Biochemist: One aspartate on a target helix draws four binder side chains at once, two of them H-bonding to it or pairing with its charge. Which protein is it on, and what sits against it?

Structural biologist: The target is the phosphotransferase system EIIB component type 2/3 domain-containing protein from Erysipelotrichaceae, and the binder is a nanobody. Everything here, structures and outcomes alike, is computed by a model, not measured at a bench.

Biochemist: These are the sequences, each numbered straight along its chain.

Target: MKTIEIRFVCMGGVHATIFKEKLQSLMKDKERCIIKMCSPQDVIPCDLIVLLPMLAYRKKDLEKFVRKNEYIIPLDHYIYSSLQPDLFLSNLEILVDDILHSALT

Starting nanobody: EVQLVESGGGVVQPGGSLRLSCVASRIIVSENLMAWYRQTPGNQRDWLATIRTDGKLNYADSVKGRFTVSRDNAKNTVYLQMNSLRPEDTALYYCRDGRSPYWGQGTLVTVSS

Structure prediction before any mutation:
């Protein structure tokens, strides 16, 4: 079974950690998805990038690490600041499904 | 709040066709990731297809060649054209957008003799 590598690109801190942990717990198939925090400088090729709103300006520079531009996702500022990852979950789940089936085409 | 309304489901014989519609409000379908799913009782929702903002499409192997996604930006609607339907396509069909955490009621498709 393929593991989906997700990079949660942030500068660290408690707020980012809480958001990432909540998002990880909401994923219905956690064994297929691994979310790792990293700074923009430490990104390596991966399946998805979730990009914090204060780092949205880095989107263009980070596109080389994913297969398609739509696999790098800037978080909405309100969703991030309010710690409501459930409002982001559908976007992430659709992209995970897309990736899992894109490897066959 | 964002609302997606699925319609067009019904009862058809094997080999038949149906076109499902997903009418959206408070989002613009051409500016958001849109997807179709289906669900049978007691099972998780299965992804069927994605239409990306640039119009590129991806399909699950189980429906590729039989199902086609399209959108009408003027009507803010996404469609699922289902051809060569099989009994295993019997399910509740949902559309989904990348911004809403909620599922609608779906539209029921029954394929039986």
């Amino acid at each position: 079974m393929k593991t989906i590598e997700i990079r949660f690109v942030c500068m660290g801190g408690v707020h980012a950690t809480i958001f990432k942990e909540k998002l990880q717990s909401l994923m219905k198939d956690k064994e297929r998805c691994i979310i790792k925090m990293c700074s923009p400088q430490d990104v390596i090729p991966c399946d998805l990038i979730v990009l914090l709103p204060m780092l949205a300006y880095r989107k263009k520079d980070l596109e080389k690490f994913v297969r398609k531009n739509e696999y790098i996702i800037p978080l909405d500022h309100y969703i991030y600041s309010s710690l409501q990852p459930d409002l982001f979950l559908s976007n992430l789940e659709i992209l995970v499904d897309d990736i899992l089936h894109s490897a066959l085409t | 709040e964002v609302q997606l309304v699925e319609s067009g489901g019904g009862v058809v014989q094997p080999g038949g066709s149906l076109r499902l519609s997903c009418v959206a409000s408070r989002i613009i379908v051409s500016e958001n990731l849109m997807a179709w799913y289906r669900q049978t009782p007691g099972n998780q929702r299965d992804w069927l297809a994605t239409i990306r903002t640039d119009g590129k499409l991806n399909y699950a192997d189980s429906v590729k060649g039989r199902f086609t996604v399209s959108r009408d930006n003027a009507k803010n609607t996404v469609y699922l054209q289902m051809n060569s339907l099989r009994p295993e396509d019997t399910a509740l069909y949902y559309c989904r957008d990348g911004r809403s955490p909620y599922w609608g009621q779906g539209t029921l498709v029954t394929v039986s003799s």

Structural biologist: The aspartate is the target's Asp98. In the starting model the binder's Trp47, Thr50, Arg52 and Asn58 all reach it. Nearby, the binder's Arg96 forms a salt bridge with the target's Glu93, and its Leu33 rests on the target's Ile94 and Leu95.

Biochemist: Take N58Y+S100D first. Asn58, in CDR2, hydrogen-bonds to Asp98 and Ser102 of the target; Ser100, in CDR3, uses its backbone to hydrogen-bond to Ser90. Is the variant predicted to retain, exceed or fall short of the binding of the running best, which is still the start?

Structural biologist: It is predicted to fall short, so the start stays. The model gives no trustworthy placement for either new side chain. Asp100 puts a negative charge on a surface already rich in acids, which may hurt, but the two mutations aren't separated.

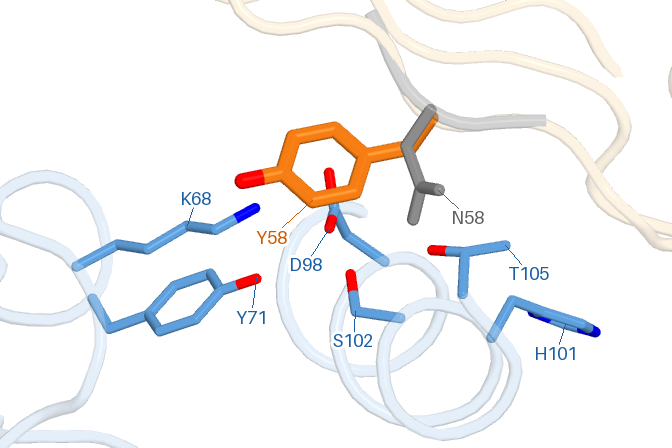
Close-up of N58Y, old side chain gray and new one orange, laid onto the earlier design's pose, with target residues Lys68, Tyr71, Asp98, His101, Ser102 and Thr105 in blue. Here and below, any dashes link polar atoms that lie close in one sampled model; some don't hold up in repeat predictions, and the text doesn't count them.

Biochemist: Now T53S, also in CDR2. Thr53 hydrogen-bonds to the target's Glu70 through both its backbone and its side chain. Does the mutation help or harm?

Structural biologist: It harms, and by a large margin in the prediction; the running best is unchanged. Serine keeps the hydroxyl and loses only a methyl group, so the chemistry doesn't account for so big a drop, and the new placement is too uncertain to say more.

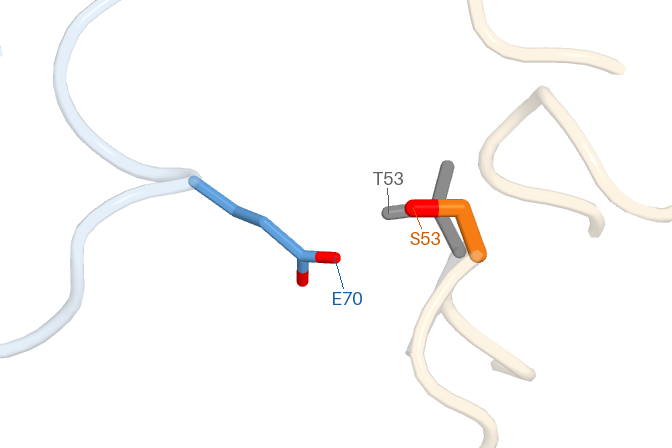
Close-up of T53S, laid onto the earlier design's pose, with target residue Glu70.

Biochemist: T53P+K56R changes the same loop twice. Thr53 has those bonds to Glu70, while Lys56 has no steady contact with the target. Would the binder bind any differently from the running best?

Structural biologist: Yes, more strongly, by prediction, and both mutations are carried forward. Pro53 touches nothing steadily, but Arg56 forms a salt bridge with Glu70. Elsewhere, Thr50 gains a hydrogen bond to Asp98, while Arg52 loses its salt bridge to that residue. The new charge pairing is a plausible contributor, though the proline's share can't be told apart.

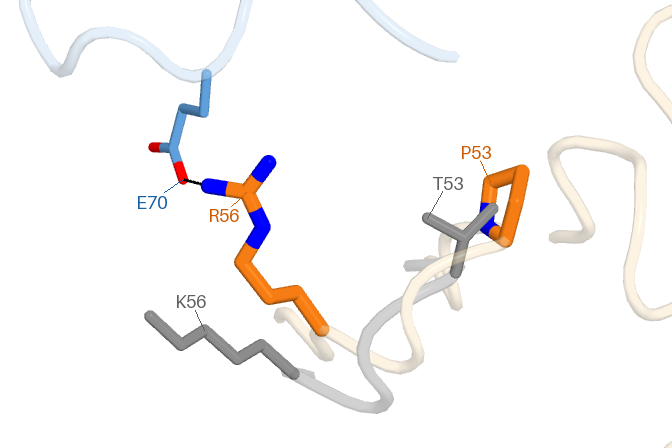
Close-up of K56R and T53P, with target residue Glu70.

Biochemist: Next, R96N in CDR3. Arg96 pairs with Glu93, hydrogen-bonds to Ser90 and lies against Ser90 and Ile94. Is the variant worth synthesizing if the goal is tighter predicted binding?

Structural biologist: No, it probably binds far worse, so Arg96 stays. The model can't place Asn96 reliably. Asparagine is shorter and uncharged, so it can't replace the salt bridge with Glu93, which is the likely loss.

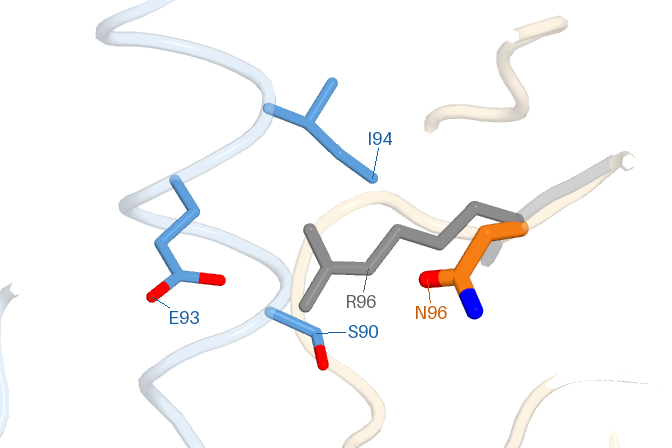
Close-up of R96N, laid onto the earlier design's pose, with target residues Ser90, Glu93 and Ile94.

Biochemist: L57I swaps one aliphatic side chain for another in CDR2, where Leu57 has no steady target contact. How does it change binding?

Structural biologist: It boosts binding, by prediction, and Ile57 joins the running best. Ile57 doesn't touch the target steadily either. The one gain is next door, where Thr50 now also lies against Ile94. Any benefit is therefore indirect, and the contacts don't really explain it.

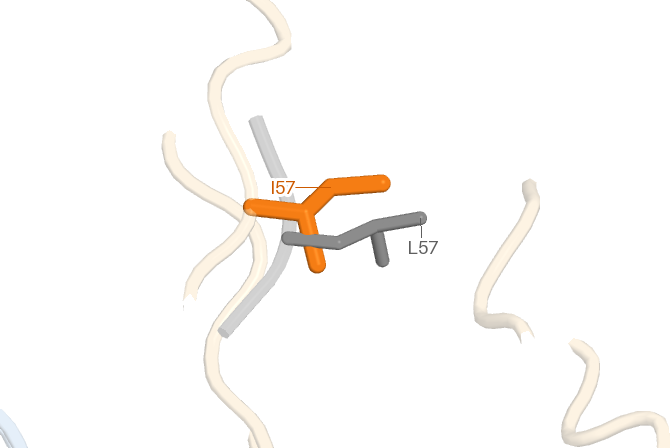
Close-up of L57I, with no target residue close enough to be drawn.

Biochemist: On to CDR1 with L33F. Leu33 sits against Asn91 and Leu95 on the target helix. Does the variant match the running best, exceed it or fall short?

Structural biologist: It falls far short in the prediction, and Leu33 is kept. Phe33 still meets Leu95 but loses Asn91. Thr50 loses its hydrogen bond to Asp98, and Arg52 its bond to the backbone of Glu70. The larger, flat aromatic ring probably fits this spot poorly and disturbs its neighbors.

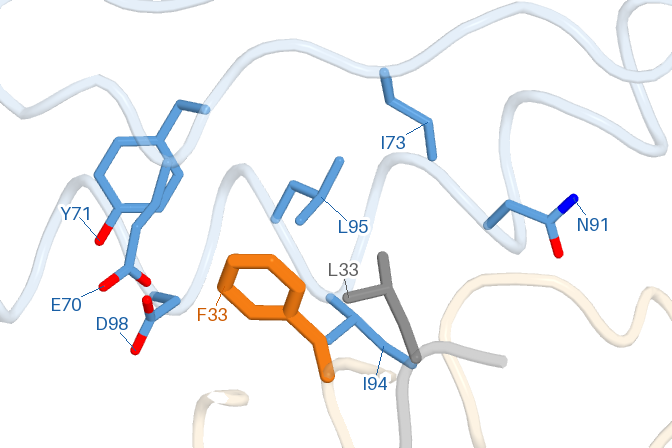
Close-up of L33F, with target residues Glu70, Tyr71, Ile73, Asn91, Ile94, Leu95 and Asp98.

Biochemist: T50P+R52G hits two CDR2 contacts together. Thr50 hydrogen-bonds to Asp98 and lies against Ile94; Arg52 hydrogen-bonds to the backbone of Glu70 and rests on Tyr71. Help or harm?

Structural biologist: Harm, and a lot of it, according to the model; the running best stands. Neither new residue is placed with confidence. Proline has no hydroxyl and glycine no side chain at all, so both sets of side-chain bonds must go. Which loss matters more isn't resolved.

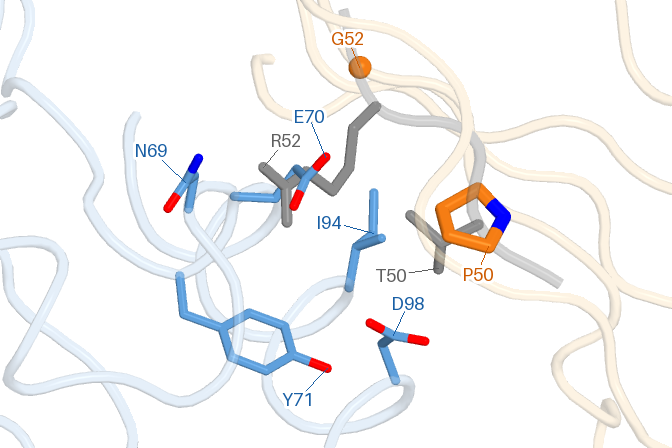
Close-up of R52G and T50P, with target residues Asn69, Glu70, Tyr71, Ile94 and Asp98.

Biochemist: P53T+R99Y restores the original threonine and changes CDR3. Pro53 has no steady contact, and Arg99 forms a salt bridge with the target's Asp76. Does this bind differently from the running best?

Structural biologist: Yes, much more weakly, by prediction, so Pro53 and Arg99 remain. Thr53 makes no steady contact, and Tyr99 only grazes Leu87. Arg52 loses its bond to the backbone of Glu70, and Arg56 no longer rests on that residue. Tyrosine can't replace arginine's positive charge beside Asp76, a likely cost, but the variant doesn't separate the two mutations.

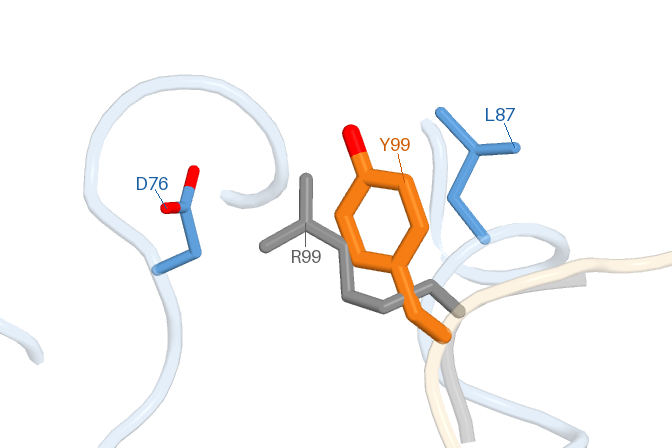
Close-up of R99Y, with target residues Asp76 and Leu87.

Biochemist: R96N deserves another look, because the running best now carries Ile57 as well as Pro53 and Arg56. Arg96 still pairs with Glu93 and lies against Ser90, Glu93 and Ile94. Is it worth synthesizing for tighter predicted binding?

Structural biologist: No, it is again expected to bind far worse, and nothing is carried forward. Asn96 has no dependable placement here either. Losing the positive charge opposite Glu93 remains the simplest explanation.

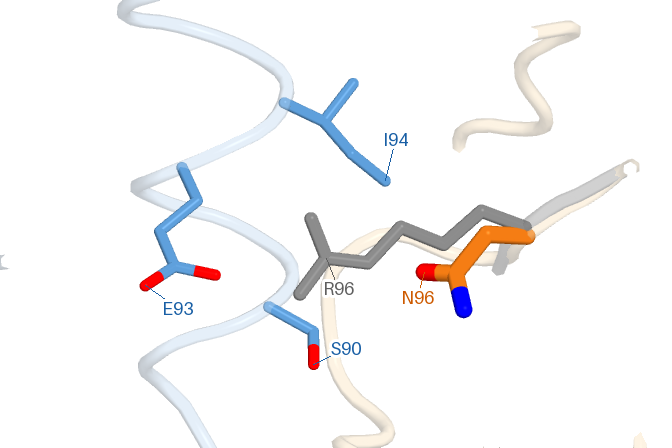
Close-up of R96N on the updated design, laid onto the earlier design's pose, with target residues Ser90, Glu93 and Ile94.

Biochemist: N58Y can now be judged alone. Asn58 hydrogen-bonds to Tyr71 and Asp98 and rests on Asp98. What does the mutation do to binding, in brief?

Structural biologist: It erodes binding badly, the model predicts, so Asn58 stays. The whole binder settles in a different pose, with Tyr58 hydrogen-bonding to Glu63 and lying on Glu63 and Lys64. Tyrosine is polar too, but much larger, and probably can't fit where the asparagine did.

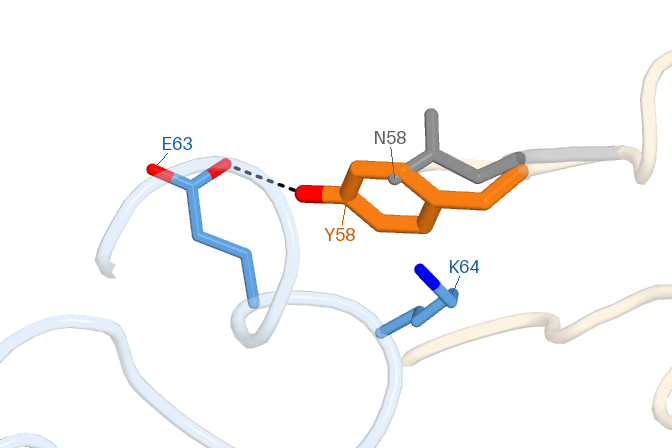
Close-up of N58Y on the updated design, with the old binder laid onto the new pose and target residues Glu63 and Lys64.

Biochemist: G98P+S100H alters two CDR3 positions that work through their backbones. Gly98 makes two hydrogen bonds to Asn91, one of them backbone to backbone, and Ser100 makes one to Ser90. Retains, exceeds or falls short?

Structural biologist: Falls far short, by prediction, and the running best is unchanged. The model settles on no reliable position for either residue. Proline lacks the backbone hydrogen that glycine has and is much stiffer, which may upset the loop. Histidine's part is unknown.

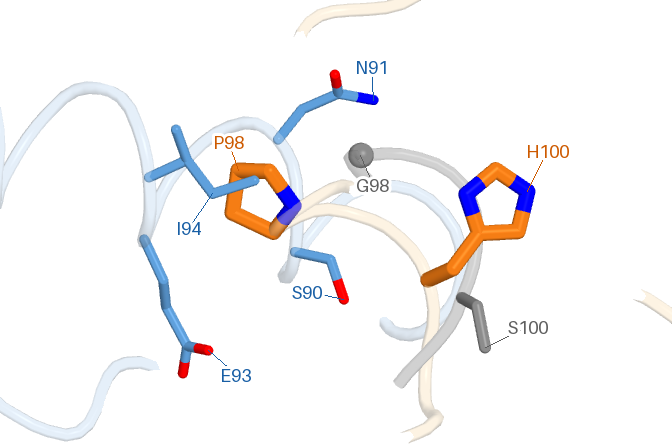
Close-up of G98P and S100H, laid onto the earlier design's pose, with target residues Ser90, Asn91, Glu93 and Ile94.

Biochemist: D97P is one step earlier in CDR3. This is the binder's own Asp97, not the target's, and it only brushes Ser90 and Ile94. Does the mutation help or harm?

Structural biologist: It harms, severely, in the prediction, so the binder's Asp97 is retained. So slight a contact can't explain the size of the drop, and Pro97 isn't confidently placed. A rigid proline may distort a loop whose neighbors do the binding.

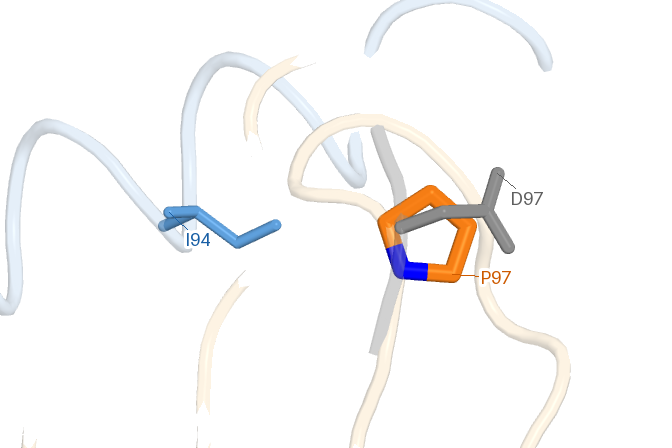
Close-up of D97P, laid onto the earlier design's pose, with target residue Ile94.

Biochemist: N58M puts a flexible, greasy side chain where Asn58 hydrogen-bonds to Tyr71 and Asp98. Any different from the running best?

Structural biologist: Yes, far weaker, as modelled, and Asn58 stays once more. Met58 has no reliable placement. Methionine is nonpolar and can't supply the hydrogen bonds that asparagine makes in this polar corner.

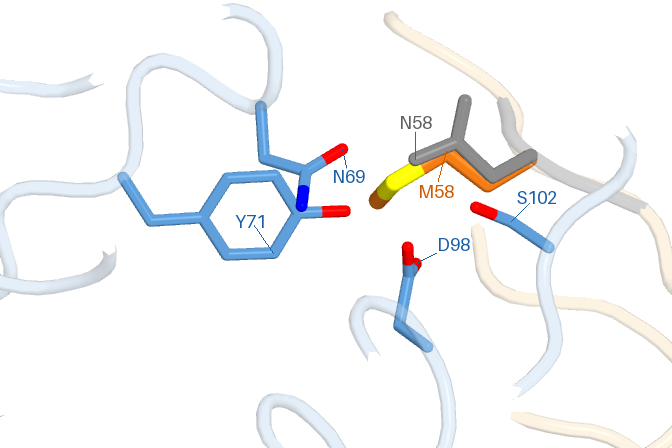
Close-up of N58M, laid onto the earlier design's pose, with target residues Asn69, Tyr71, Asp98 and Ser102.

Biochemist: G98D gives Gly98 a charged side chain. The glycine's backbone holds Asn91 with two hydrogen bonds. Is this one worth making for tighter predicted binding?

Structural biologist: No, it probably binds far worse, and Gly98 stays. The binder moves to another pose, where Asp98 of the binder forms a salt bridge with the target's Arg67 and touches Pro45 and Cys46. The added bulk and charge probably don't suit the original spot beside Asn91.

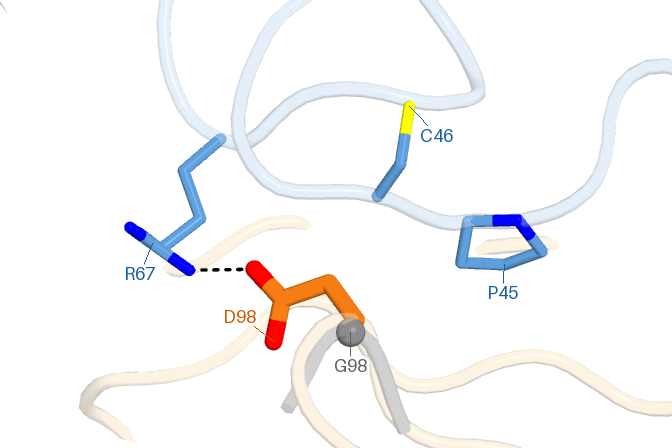
Close-up of G98D, with the old binder laid onto the new pose and target residues Pro45, Cys46 and Arg67.

Biochemist: R96I+S100N: Arg96 has its salt bridge with Glu93 and its packing on Ser90, Glu93 and Ile94, and Ser100 its backbone bond to Ser90. How does the pair change binding?

Structural biologist: It erodes binding, by prediction, though less drastically than many variants do; neither mutation is kept. Ile96 still lies on Ile94, but the salt bridge is gone, and Asn100 merely grazes Ser90. Isoleucine has no charge to offer Glu93, a likely cost, though asparagine's share is unclear.

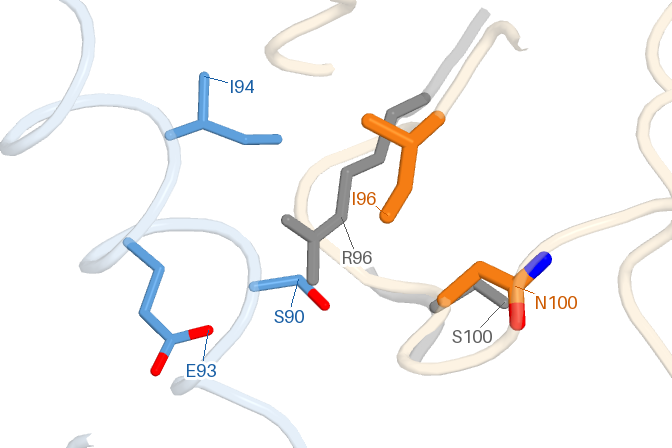
Close-up of R96I and S100N, with target residues Ser90, Glu93 and Ile94.

Biochemist: Back to CDR1 with L33I. Leu33 lies against Asn91 and Leu95. Does the variant retain, exceed or fall short of the running best?

Structural biologist: It exceeds it, by prediction, and Ile33 is carried forward. Ile33 keeps both contacts and adds Ile94, while Arg96 stops touching Ser90. Isoleucine is as greasy as leucine but branches closer to the backbone, which may suit this surface better.

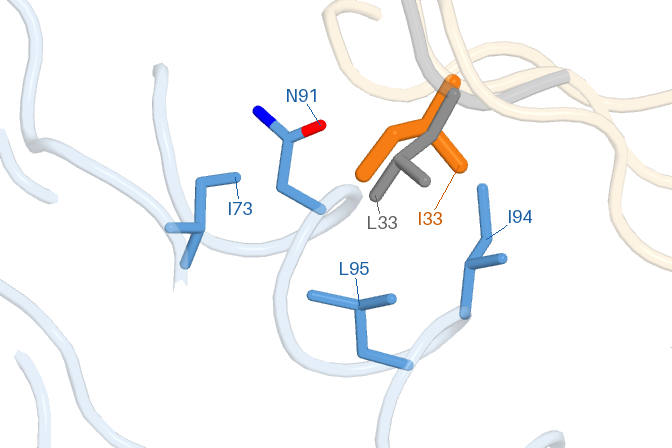
Close-up of L33I, with target residues Ile73, Asn91, Ile94 and Leu95.

Biochemist: R99Y now comes by itself. In the current model Arg99 only skims Leu87. Help or harm?

Structural biologist: Harm, a plain loss in the prediction, so Arg99 stays. Tyr99 skims Leu87 and Ser90, hardly a change, so the contacts don't explain the result.

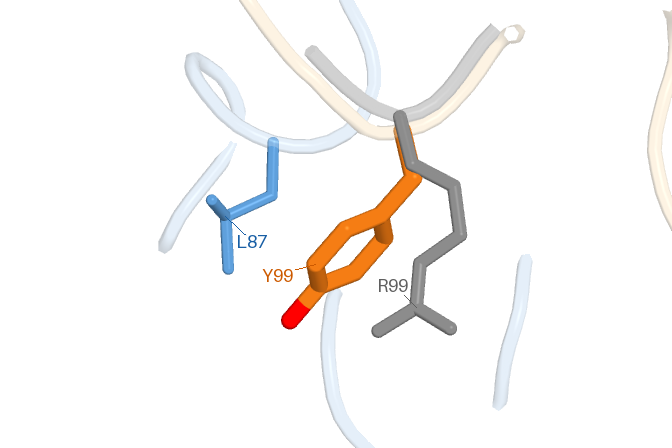
Close-up of R99Y, with target residue Leu87.

Biochemist: G98S is the smallest side chain yet tried at Gly98, whose backbone makes two hydrogen bonds to Asn91. Would binding differ from the running best?

Structural biologist: Yes, it would be weaker, by prediction, and the glycine is kept. Ser98 holds on to the backbone-to-backbone bond and rests on Asn91, but the other bond is lost. Ile33 and Thr50 both come away from Ile94. Even a small side chain may crowd this tight contact.

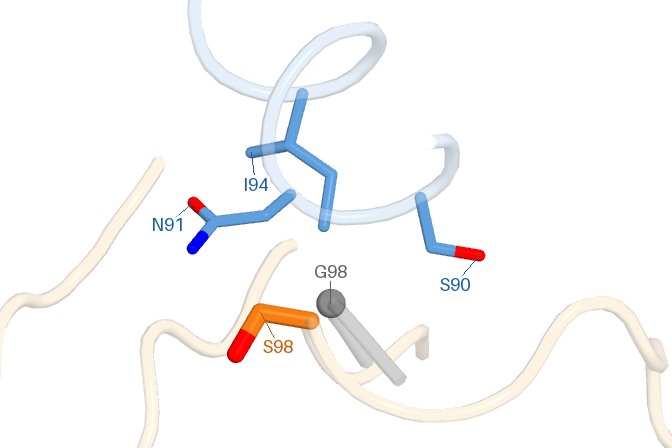
Close-up of G98S, with target residues Ser90, Asn91 and Ile94.

Biochemist: T50N+R56Q: Thr50 hydrogen-bonds to Asp98 and lies on Ile94, and Arg56 hydrogen-bonds to the backbone of Lys68 and rests on Glu70. Worth synthesizing?

Structural biologist: No, it probably binds far worse, and the running best holds. The pose shifts. Asn50 still bonds to Asp98, but Gln56 just grazes Ala103, and Ala35 leaves Ile94. Glutamine lacks arginine's charge near Glu70, a possible cost, but the mutations can't be separated.

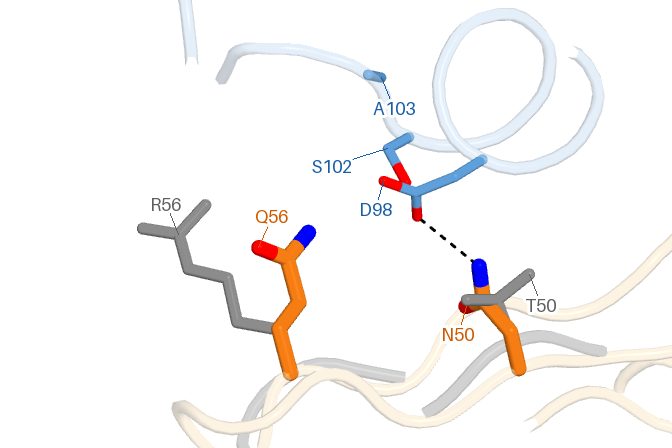
Close-up of R56Q and T50N, with the old binder laid onto the new pose and target residues Asp98, Ser102 and Ala103.

Biochemist: So which design is the overall best?

Structural biologist: The one carrying L33I, T53P, K56R and L57I, which is predicted to bind far better than the start.

Final nanobody: EVQLVESGGGVVQPGGSLRLSCVASRIIVSENIMAWYRQTPGNQRDWLATIRPDGRINYADSVKGRFTVSRDNAKNTVYLQMNSLRPEDTALYYCRDGRSPYWGQGTLVTVSS

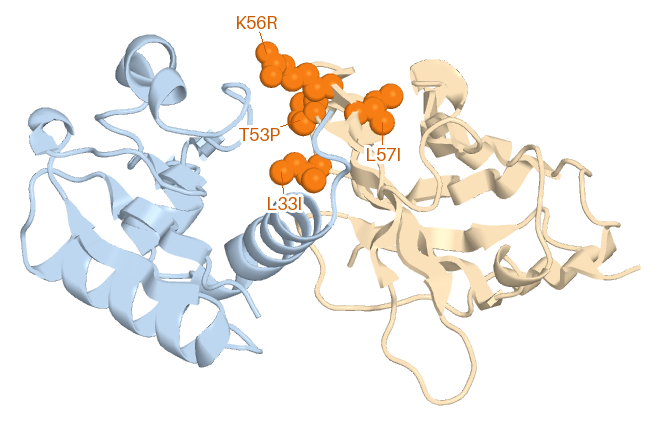
The whole final complex, target pale blue and binder pale orange, with the side chains that differ from the start as orange spheres.

Biochemist: What, then, does this target want from a binder?

Structural biologist: The predictions favor matching its helix and the neighboring loops piece by piece. At 33, facing Asn91, Ile94 and Leu95, they favor a compact aliphatic residue: isoleucine over leucine, and both over phenylalanine. At 96, they favor a positive charge to pair with Glu93; asparagine loses out twice, and isoleucine does worse in company with S100N.

At 58, a small polar side chain suits Tyr71 and Asp98 in the model, where tyrosine and methionine both lose. At 98, the predictions favor keeping glycine: serine and aspartate each weaken predicted binding alone, and proline does so alongside S100H. They also favor avoiding proline at 97.

Other lessons are less certain. Thr50 and Arg52 touch Asp98, Ile94 and Glu70, but were only changed in pairs. Arginine at 56, near Glu70, and proline at 53 arrived together, so their shares are unknown. Ser100 binds Ser90 through its backbone, and every change there came with another. Arginine at 99 and isoleucine at 57 are favored, though their contacts don't show why.